A nanobody against a Novacetimonas restriction endonuclease

The target is a restriction endonuclease from Novacetimonas, and the sequence used may represent only one of its domains.

Target: MGEKRKQTSSKTEVHNEPAIEVKSNKVTLTVLNDTIRKKESVGAELIAIVSTQGFTKPAREEAKKRNISVAVIPEAVIIEHRKDREKDKK

Starting nanobody: QVQLVEYGGGSVQAGGYLRLSCVASGSNGYRILTGWYRQAPGKERELVASIEANGYTRYADSVKGRFTISRDNAKNTVYLQMNSLKPEDTAVYYCAALLLGYRIRFYWGQGTQVTVSS

Modelled complex:
């Protein structure tokens, strides 16, 4: 209960469900396995992982074996989303 | 507020077919991924099929060649055509969507029962 680091979020500290991870780099098998391990260490189960740079084939295959959904989101979409959130007129 | 509603569940004999629909409402965000998950009694929920915004599809090995996911963006609907159904396909089927709205979140439908009798 006592420790809060949410206020200092800088990059990937978006208000995600614990089961979702967003990566700004290519997801290799090593990155995927590290992500799974970190979620497990806090009692969470990774259900989905999203990358702006894609996935290696081994990472996609391992995610499939573990029933983890993978998806690519184009960086341009994130950029447009930030523009929409910054507009506070209208 | 995003809502997902599943349609098309029911009972069918082995070898039969069903088509599930997932209708999304209230969404203004980018649909990163929409998919179908299922959970049979005593088992963990598993991914069945998914479709990404760019149209890329994925299937669990157990359903590949029998199930097809598709999308009609004009109707905000994702479909799961289930052919050659087996008793092992019996489960509650959930539609789920990963959306970039105000933030990235997973949204789930209430589930629809599919029962396949031998």
């Amino acid at each position: 209960m006592g420790e809060k680091r949410k206020q200092t979020s800088s990059k990937t500290e978006v208000h995600n469900e614990p089961a979702i991870e967003v990566k700004s780099n290519k997801v290799t098998l090593t990155v995927l396995n590290d992500t799974i391990r970190k979620k497990e260490s806090v009692g969470a189960e990774l259900i989905a992982i999203v990358s702006t740079q894609g996935f290696t084939k081994p990472a996609r295959e391992e995610a499939k074996k573990r029933n983890i959904s993978v998806a690519v989101i184009p960086e341009a979409v994130i950029i447009e989303h930030r523009k929409d959130r910054e507009k506070d007129k209208k | 507020q995003v809502q997902l509603v599943e349609y098309g569940g029911g009972s069918v004999q082995a070898g039969g077919y069903l088509r599930l629909s997932c209708v999304a409402s209230g969404s203004n965000g980018y649909r990163i991924l929409t998919g179908w998950y299922r959970q049979a009694p005593g088992k963990e929920r598993e991914l069945v099929a998914s479709i990404e915004a760019n149209g890329y599809t994925r299937y669990a090995d157990s359903v590949k060649g029998r199930f097809t996911i598709s999308r009609d963006n004009a109707k905000n609907t994702v479909y799961l055509q289930m052919n050659s159904l087996k008793p092992e396909d019996t489960a509650v089927y959930y539609c789920a969507a990963l959306l970039l709205g105000y933030r990235i979140r997973f949204y789930w439908g209430q589930g629809t029962q599919v029962t396949v009798s031998s």

The site spans target strands carrying I20, V22, A48, V50 and S69 through I73, the loop residues I47 and P74, and helices bearing R60, K64, V77, I78, H81 and R85. Both chains are numbered sequentially, without an antibody numbering scheme. All structures and effects on binding are computed predictions rather than measurements. Mutations are in the 118-residue binder, and each design is compared with the reference, the best design so far, which is initially the starting nanobody.

Y30→L/A53→F/Y102→G likely disfavors complex formation. In CDR1, Y30 lies against target I73 and V77, whereas L30 moves to target H81. In CDR2, A53 has no steady contact, and F53 takes over the vacated I73/V77 surface. In CDR3, G102 largely gives up the tyrosine's contact with target R85. The contacts do not single out a cause, and the reference is retained.

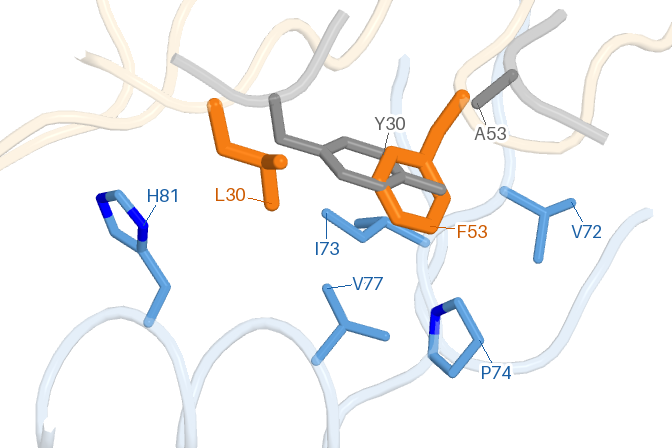
Y30→L/A53→F near target I73, V77 and H81, with old side chains in gray, new ones in orange and target residues in blue. Here and below, any dashes link polar atoms that lie close in one sampled model; only those that persist from model to model count as bonds in the text.

The L33→R/G101→S variant is predicted to bind less tightly than the reference. In the reference, L33 of CDR1 rests on target A71, and the backbone of G101 in CDR3 hydrogen-bonds to target H81. The variant cannot be placed reliably, so its contacts are unknown. Arginine may fit poorly against the strand, or serine may restrict the loop. Neither is kept.

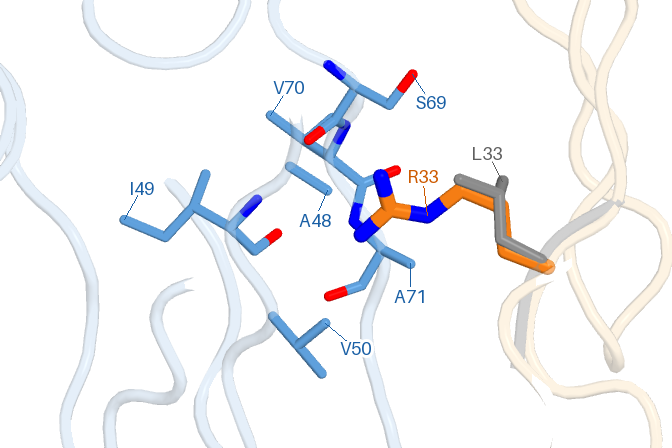
L33→R, overlaid on the reference pose, near target V50, S69 and A71.

Y30→L by itself pushes predicted binding downward. The leucine only grazes target I73 and V77, and the pose shifts, bringing binder L33 against target S69 and framework L47 against target N67. The smaller side chain apparently leaves a hydrophobic patch poorly covered, with nothing to take the ring's place. The reference stands.

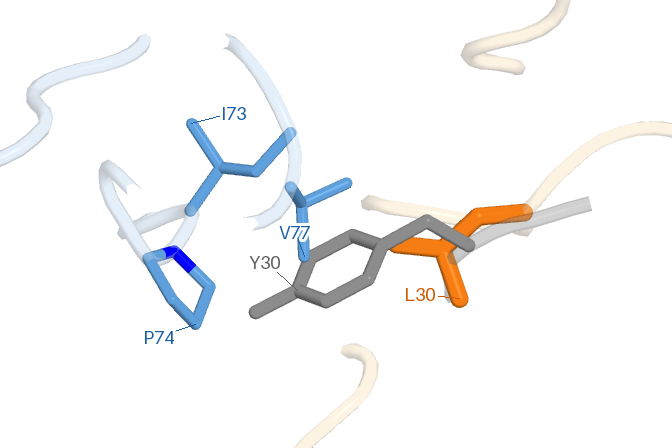
Y30→L beside target I73, P74 and V77.

When L33→R/Y102→G is introduced into the reference, predicted binding declines sharply. The mutations replace the residues contacting target A71 and R85, and no dependable pose emerges. Both designs containing R33 behave this way, which casts suspicion on the arginine without isolating its effect. The pair is discarded.

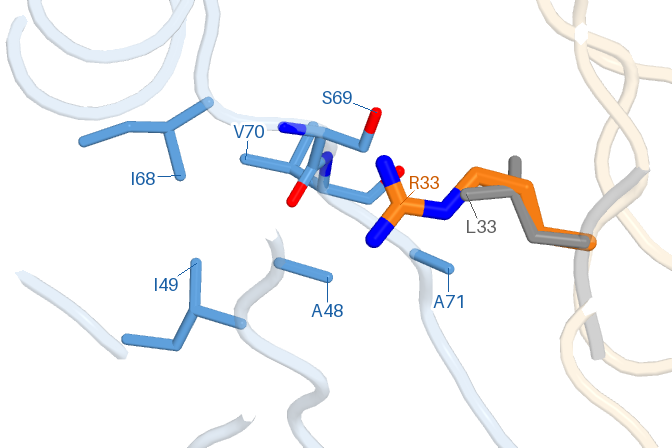
L33→R, superimposed on the reference pose, near target A48, S69 and A71.

Adding Y56→R/Y102→G/F106→R is expected to make binding tighter. Y56 in CDR2 scarcely reaches target R60, whereas R56 lies against it despite their like charges. G102 exchanges the tyrosine's contact with target R85 for a backbone hydrogen bond to target H81, perhaps helped by glycine's flexibility. Also in CDR3, R106 keeps the phenylalanine's contact with target I47 but loses I20 and A48, while binder L100 gains target V77. The benefit cannot be assigned to one mutation, and all three enter the new reference.

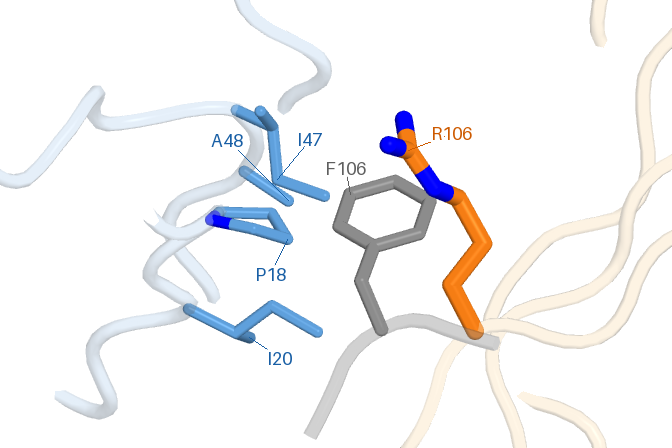
F106→R near target I20, I47 and A48.

E52→H/R58→V/R103→N likely disfavors complex formation strongly. In the reference, E52 of CDR2 forms a salt bridge with target R60, touches A71 and hydrogen-bonds to the V72 backbone. Binder R58 lies against target K64, and R103 makes only marginal contact with target H81. The variant has no reliable pose. Removing the well-connected carboxylate is a plausible, though unisolated, cause. The reference is unchanged.

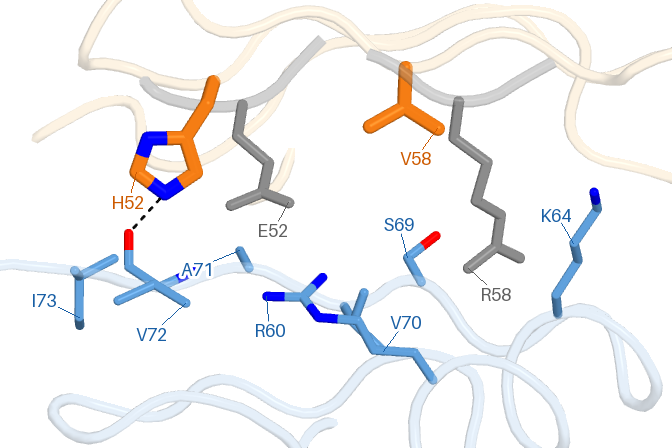
E52→H/R58→V near target R60, K64, A71 and V72.

Taken alone, the R58→D variant is predicted to bind more tightly than the reference. This CDR2 mutation replaces a positive charge beside target K64 with a negative one, creating a salt bridge that probably explains the gain. Binder D61 loses its own bridge to that lysine, and L98 and L100 lose contact with target I20 and V77, respectively. Meanwhile, the framework backbone at R45 and L47 gains hydrogen bonds to target N67. D58 is carried forward.

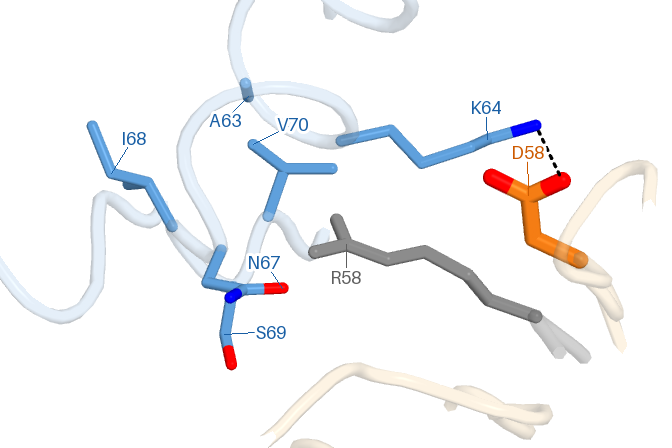
R58→D beside target K64 and N67.

Y30→L/N54→D/R105→H pushes predicted binding steeply downward. Y30 covers target I73, P74 and V77, but L30 retains only V77. In CDR2, D54 loses the asparagine's faint contact with target V72, while CDR3 position 105 stays at the fringe of target I20. The framework bonds to target N67 also disappear. Reduced coverage of the hydrophobic patch may again contribute, and none of these mutations is retained.

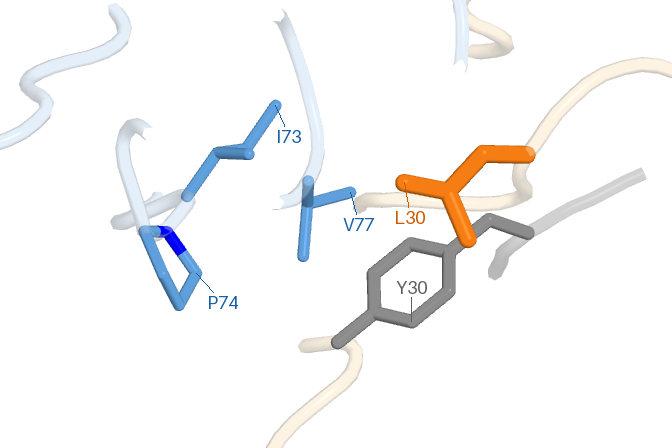
Y30→L against target I73, P74 and V77.

With G102→P/R106→Y introduced into the reference, binding is expected to decline. P102 loses the backbone hydrogen bond to target H81, possibly because proline lacks an amide hydrogen and constrains the loop. Y106 preserves contact with target I47 and adds a hydrogen bond to S69, but binder L98 leaves target A48. The added bond seems insufficient compensation, and the reference stays.

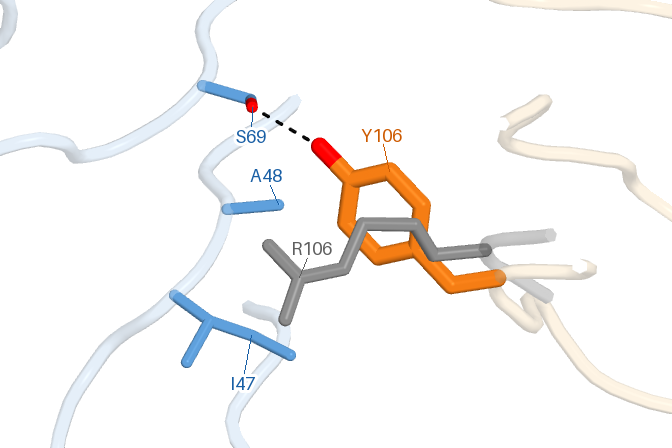
R106→Y near target I47, A48 and S69.

Adding L98→A/R105→P is predicted to make binding much weaker. In the reference, L98 of CDR3 sits on target A48, while R105 hardly engages target I20. No trustworthy pose is obtained for the variant. Alanine may leave a gap at the interface, and proline may distort the loop, but these effects cannot be separated. Both mutations are dropped.

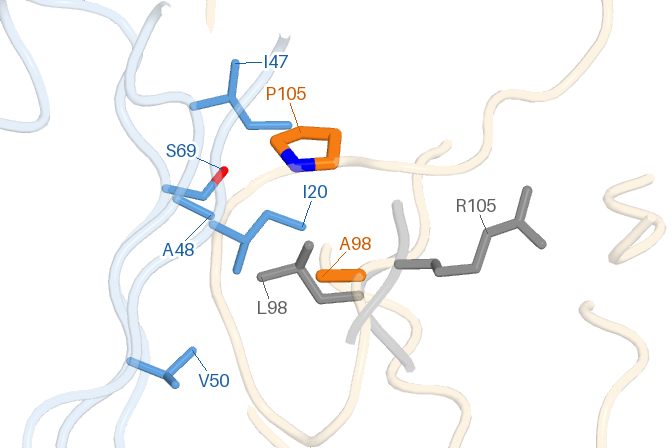
L98→A/R105→P, overlaid on the reference pose, near target I20, I47 and A48.

Y30→L/A53→F likely favors complex formation. F53, replacing an alanine with no steady contact, covers the target I73/P74/V77 patch previously held by Y30. L30 keeps I73 and reaches target H81, to which the backbone of binder L100 gains a hydrogen bond. The framework bonds to target N67 are lost. The phenylalanine appears to supply the coverage that leucine lacks, although it is not tested alone. The same pair accompanied a predicted loss in the first design, so its value seems to depend on the intervening mutations at 56, 58 and 106. This design becomes the reference.

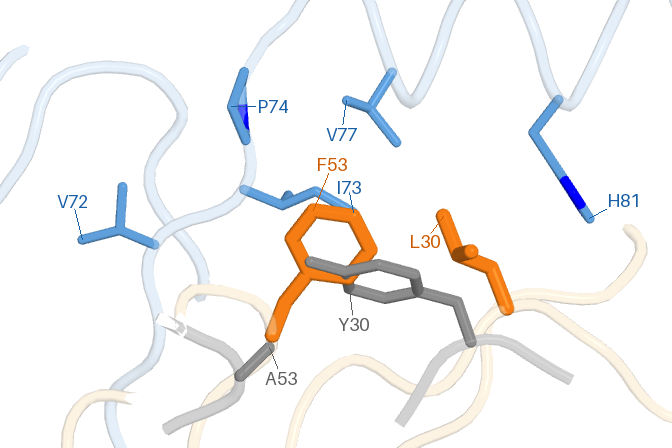
Y30→L/A53→F around target I73, P74, V77 and H81.

The L33→D/R56→Y/L100→F variant is expected to bind far less tightly than the reference. L33 rests on target S69, whereas D33 only brushes S69 through A71, and Y56 maintains contact with target R60. F100 moves to target V77 and E80, abandoning the leucine's contacts with I78 and H81, including the backbone hydrogen bond. Binder G101 also loses its bond to H81, and I104 leaves target V50. The bulkier ring may displace CDR3, although D33 could contribute to the decline. The reference is kept.

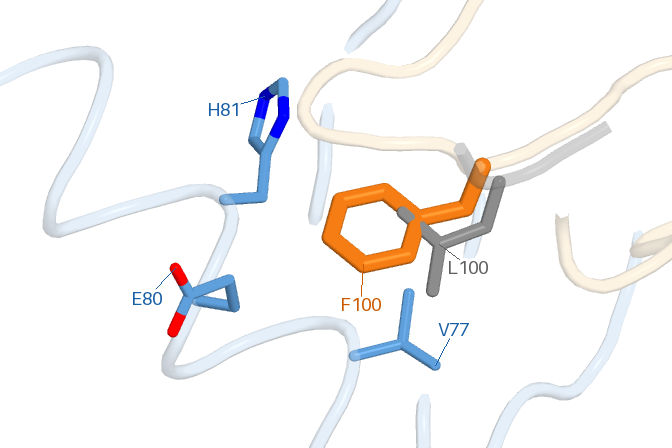
L100→F near target V77, E80 and H81, with the earlier binder overlaid on the new pose.

L33→K/D58→Y pushes predicted binding in neither direction. Where leucine simply touches target S69, K33 hydrogen-bonds to S69 and the V70 backbone and lies against A71. Y58 still contacts target K64 but cannot form the salt bridge, and binder Y59 loses its backbone bond to that lysine. Gains and losses may cancel, and position 33 can evidently accommodate a positive charge. The pair is not adopted.

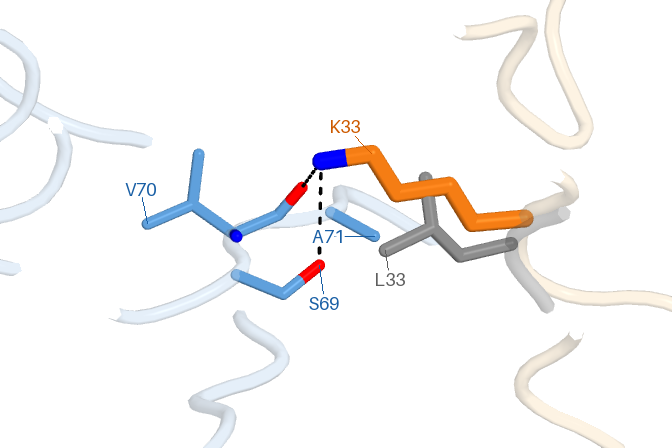
L33→K alongside target S69, V70 and A71.

When I32→W/D58→E/G102→S is introduced, predicted binding falls sharply. In the reference, I32 of CDR1 fits against target V50 and I73, D58 pairs with target K64, and G102 lies at the edge of target R85. The variant yields no credible pose. Glutamate preserves the charge, so crowding by tryptophan is a reasonable suspect, although the other mutations cannot be excluded. The reference stands.

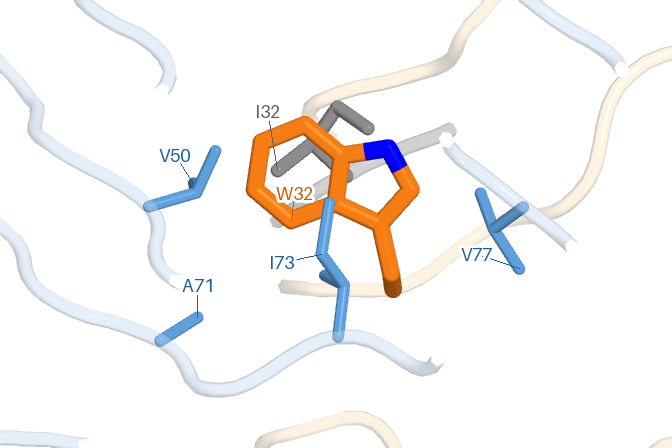
I32→W near target V50, A71 and I73.

Adding D58→R/L98→G is expected to make binding much weaker. The mutations remove the salt bridge to target K64 and the side chain resting on target A48, and the variant cannot be positioned with confidence. The first undoes a change predicted to help, and the second resembles the earlier truncation to A98, so both may contribute. Neither is kept.

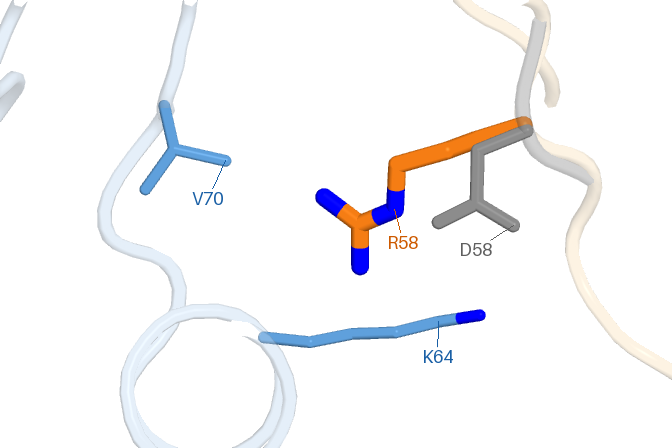
D58→R, superimposed on the reference pose, beside target K64 and V70.

F53→Y likely leaves complex formation essentially unaffected. Tyrosine covers target I73, P74 and V77 just as phenylalanine does, suggesting that the ring provides the contact and the hydroxyl adds little. F53 is retained.

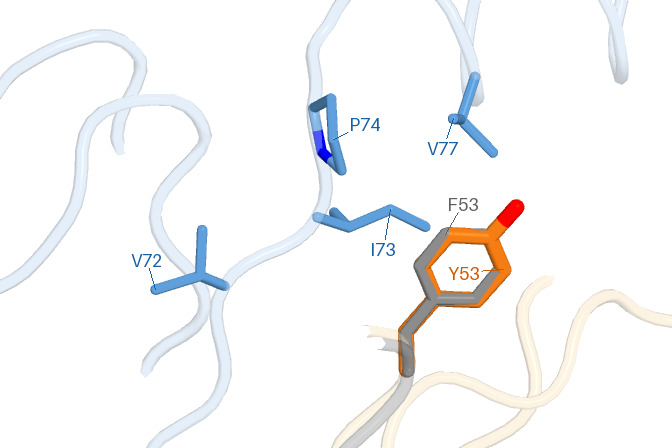
F53→Y over target I73, P74 and V77.

The best design overall carries Y30→L/A53→F/Y56→R/R58→D/Y102→G/F106→R. Its modelled interface is confident, and it is predicted to bind far better than the starting nanobody.

Final nanobody: QVQLVEYGGGSVQAGGYLRLSCVASGSNGLRILTGWYRQAPGKERELVASIEFNGRTDYADSVKGRFTISRDNAKNTVYLQMNSLKPEDTAVYYCAALLLGGRIRRYWGQGTQVTVSS

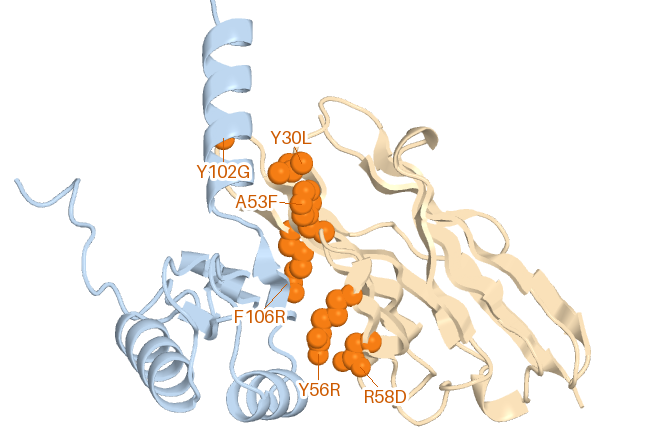
The final complex, with the target in pale blue, the binder in pale orange and side chains that differ from the start as orange spheres.

For this target, the predictions favor an aromatic ring over the I73/P74/V77 patch, supplied by binder Y30 or, in the best design, by phenylalanine or tyrosine at 53 alongside L30. They also favor acidic residues facing the target's basic helix, with D58 opposite K64 and E52 opposite R60. The evidence for D58 comes from a single mutation, whereas that for E52 is indirect. Aliphatic side chains at binder positions 32, 98, 100 and 104 cover target V50/I73, A48, I78/H81 and I20/V50, respectively, and the CDR3 backbone at 100 and 101 hydrogen-bonds to target H81. Binder Y37 hydrogen-bonds to target S69, beside which position 33 accepts leucine or, together with Y58, lysine. R56, G102 and R106 are supported only as a group.

The predictions argue against removing the ring at binder position 30 without a replacement, and against arginine at 58, opposite target K64. With less certainty, because these mutations occur only in combination, they also disfavor arginine or aspartate at 33, loss of the acid at 52, truncation of L98, large aromatics at 32 or 100, and proline at 102 or 105.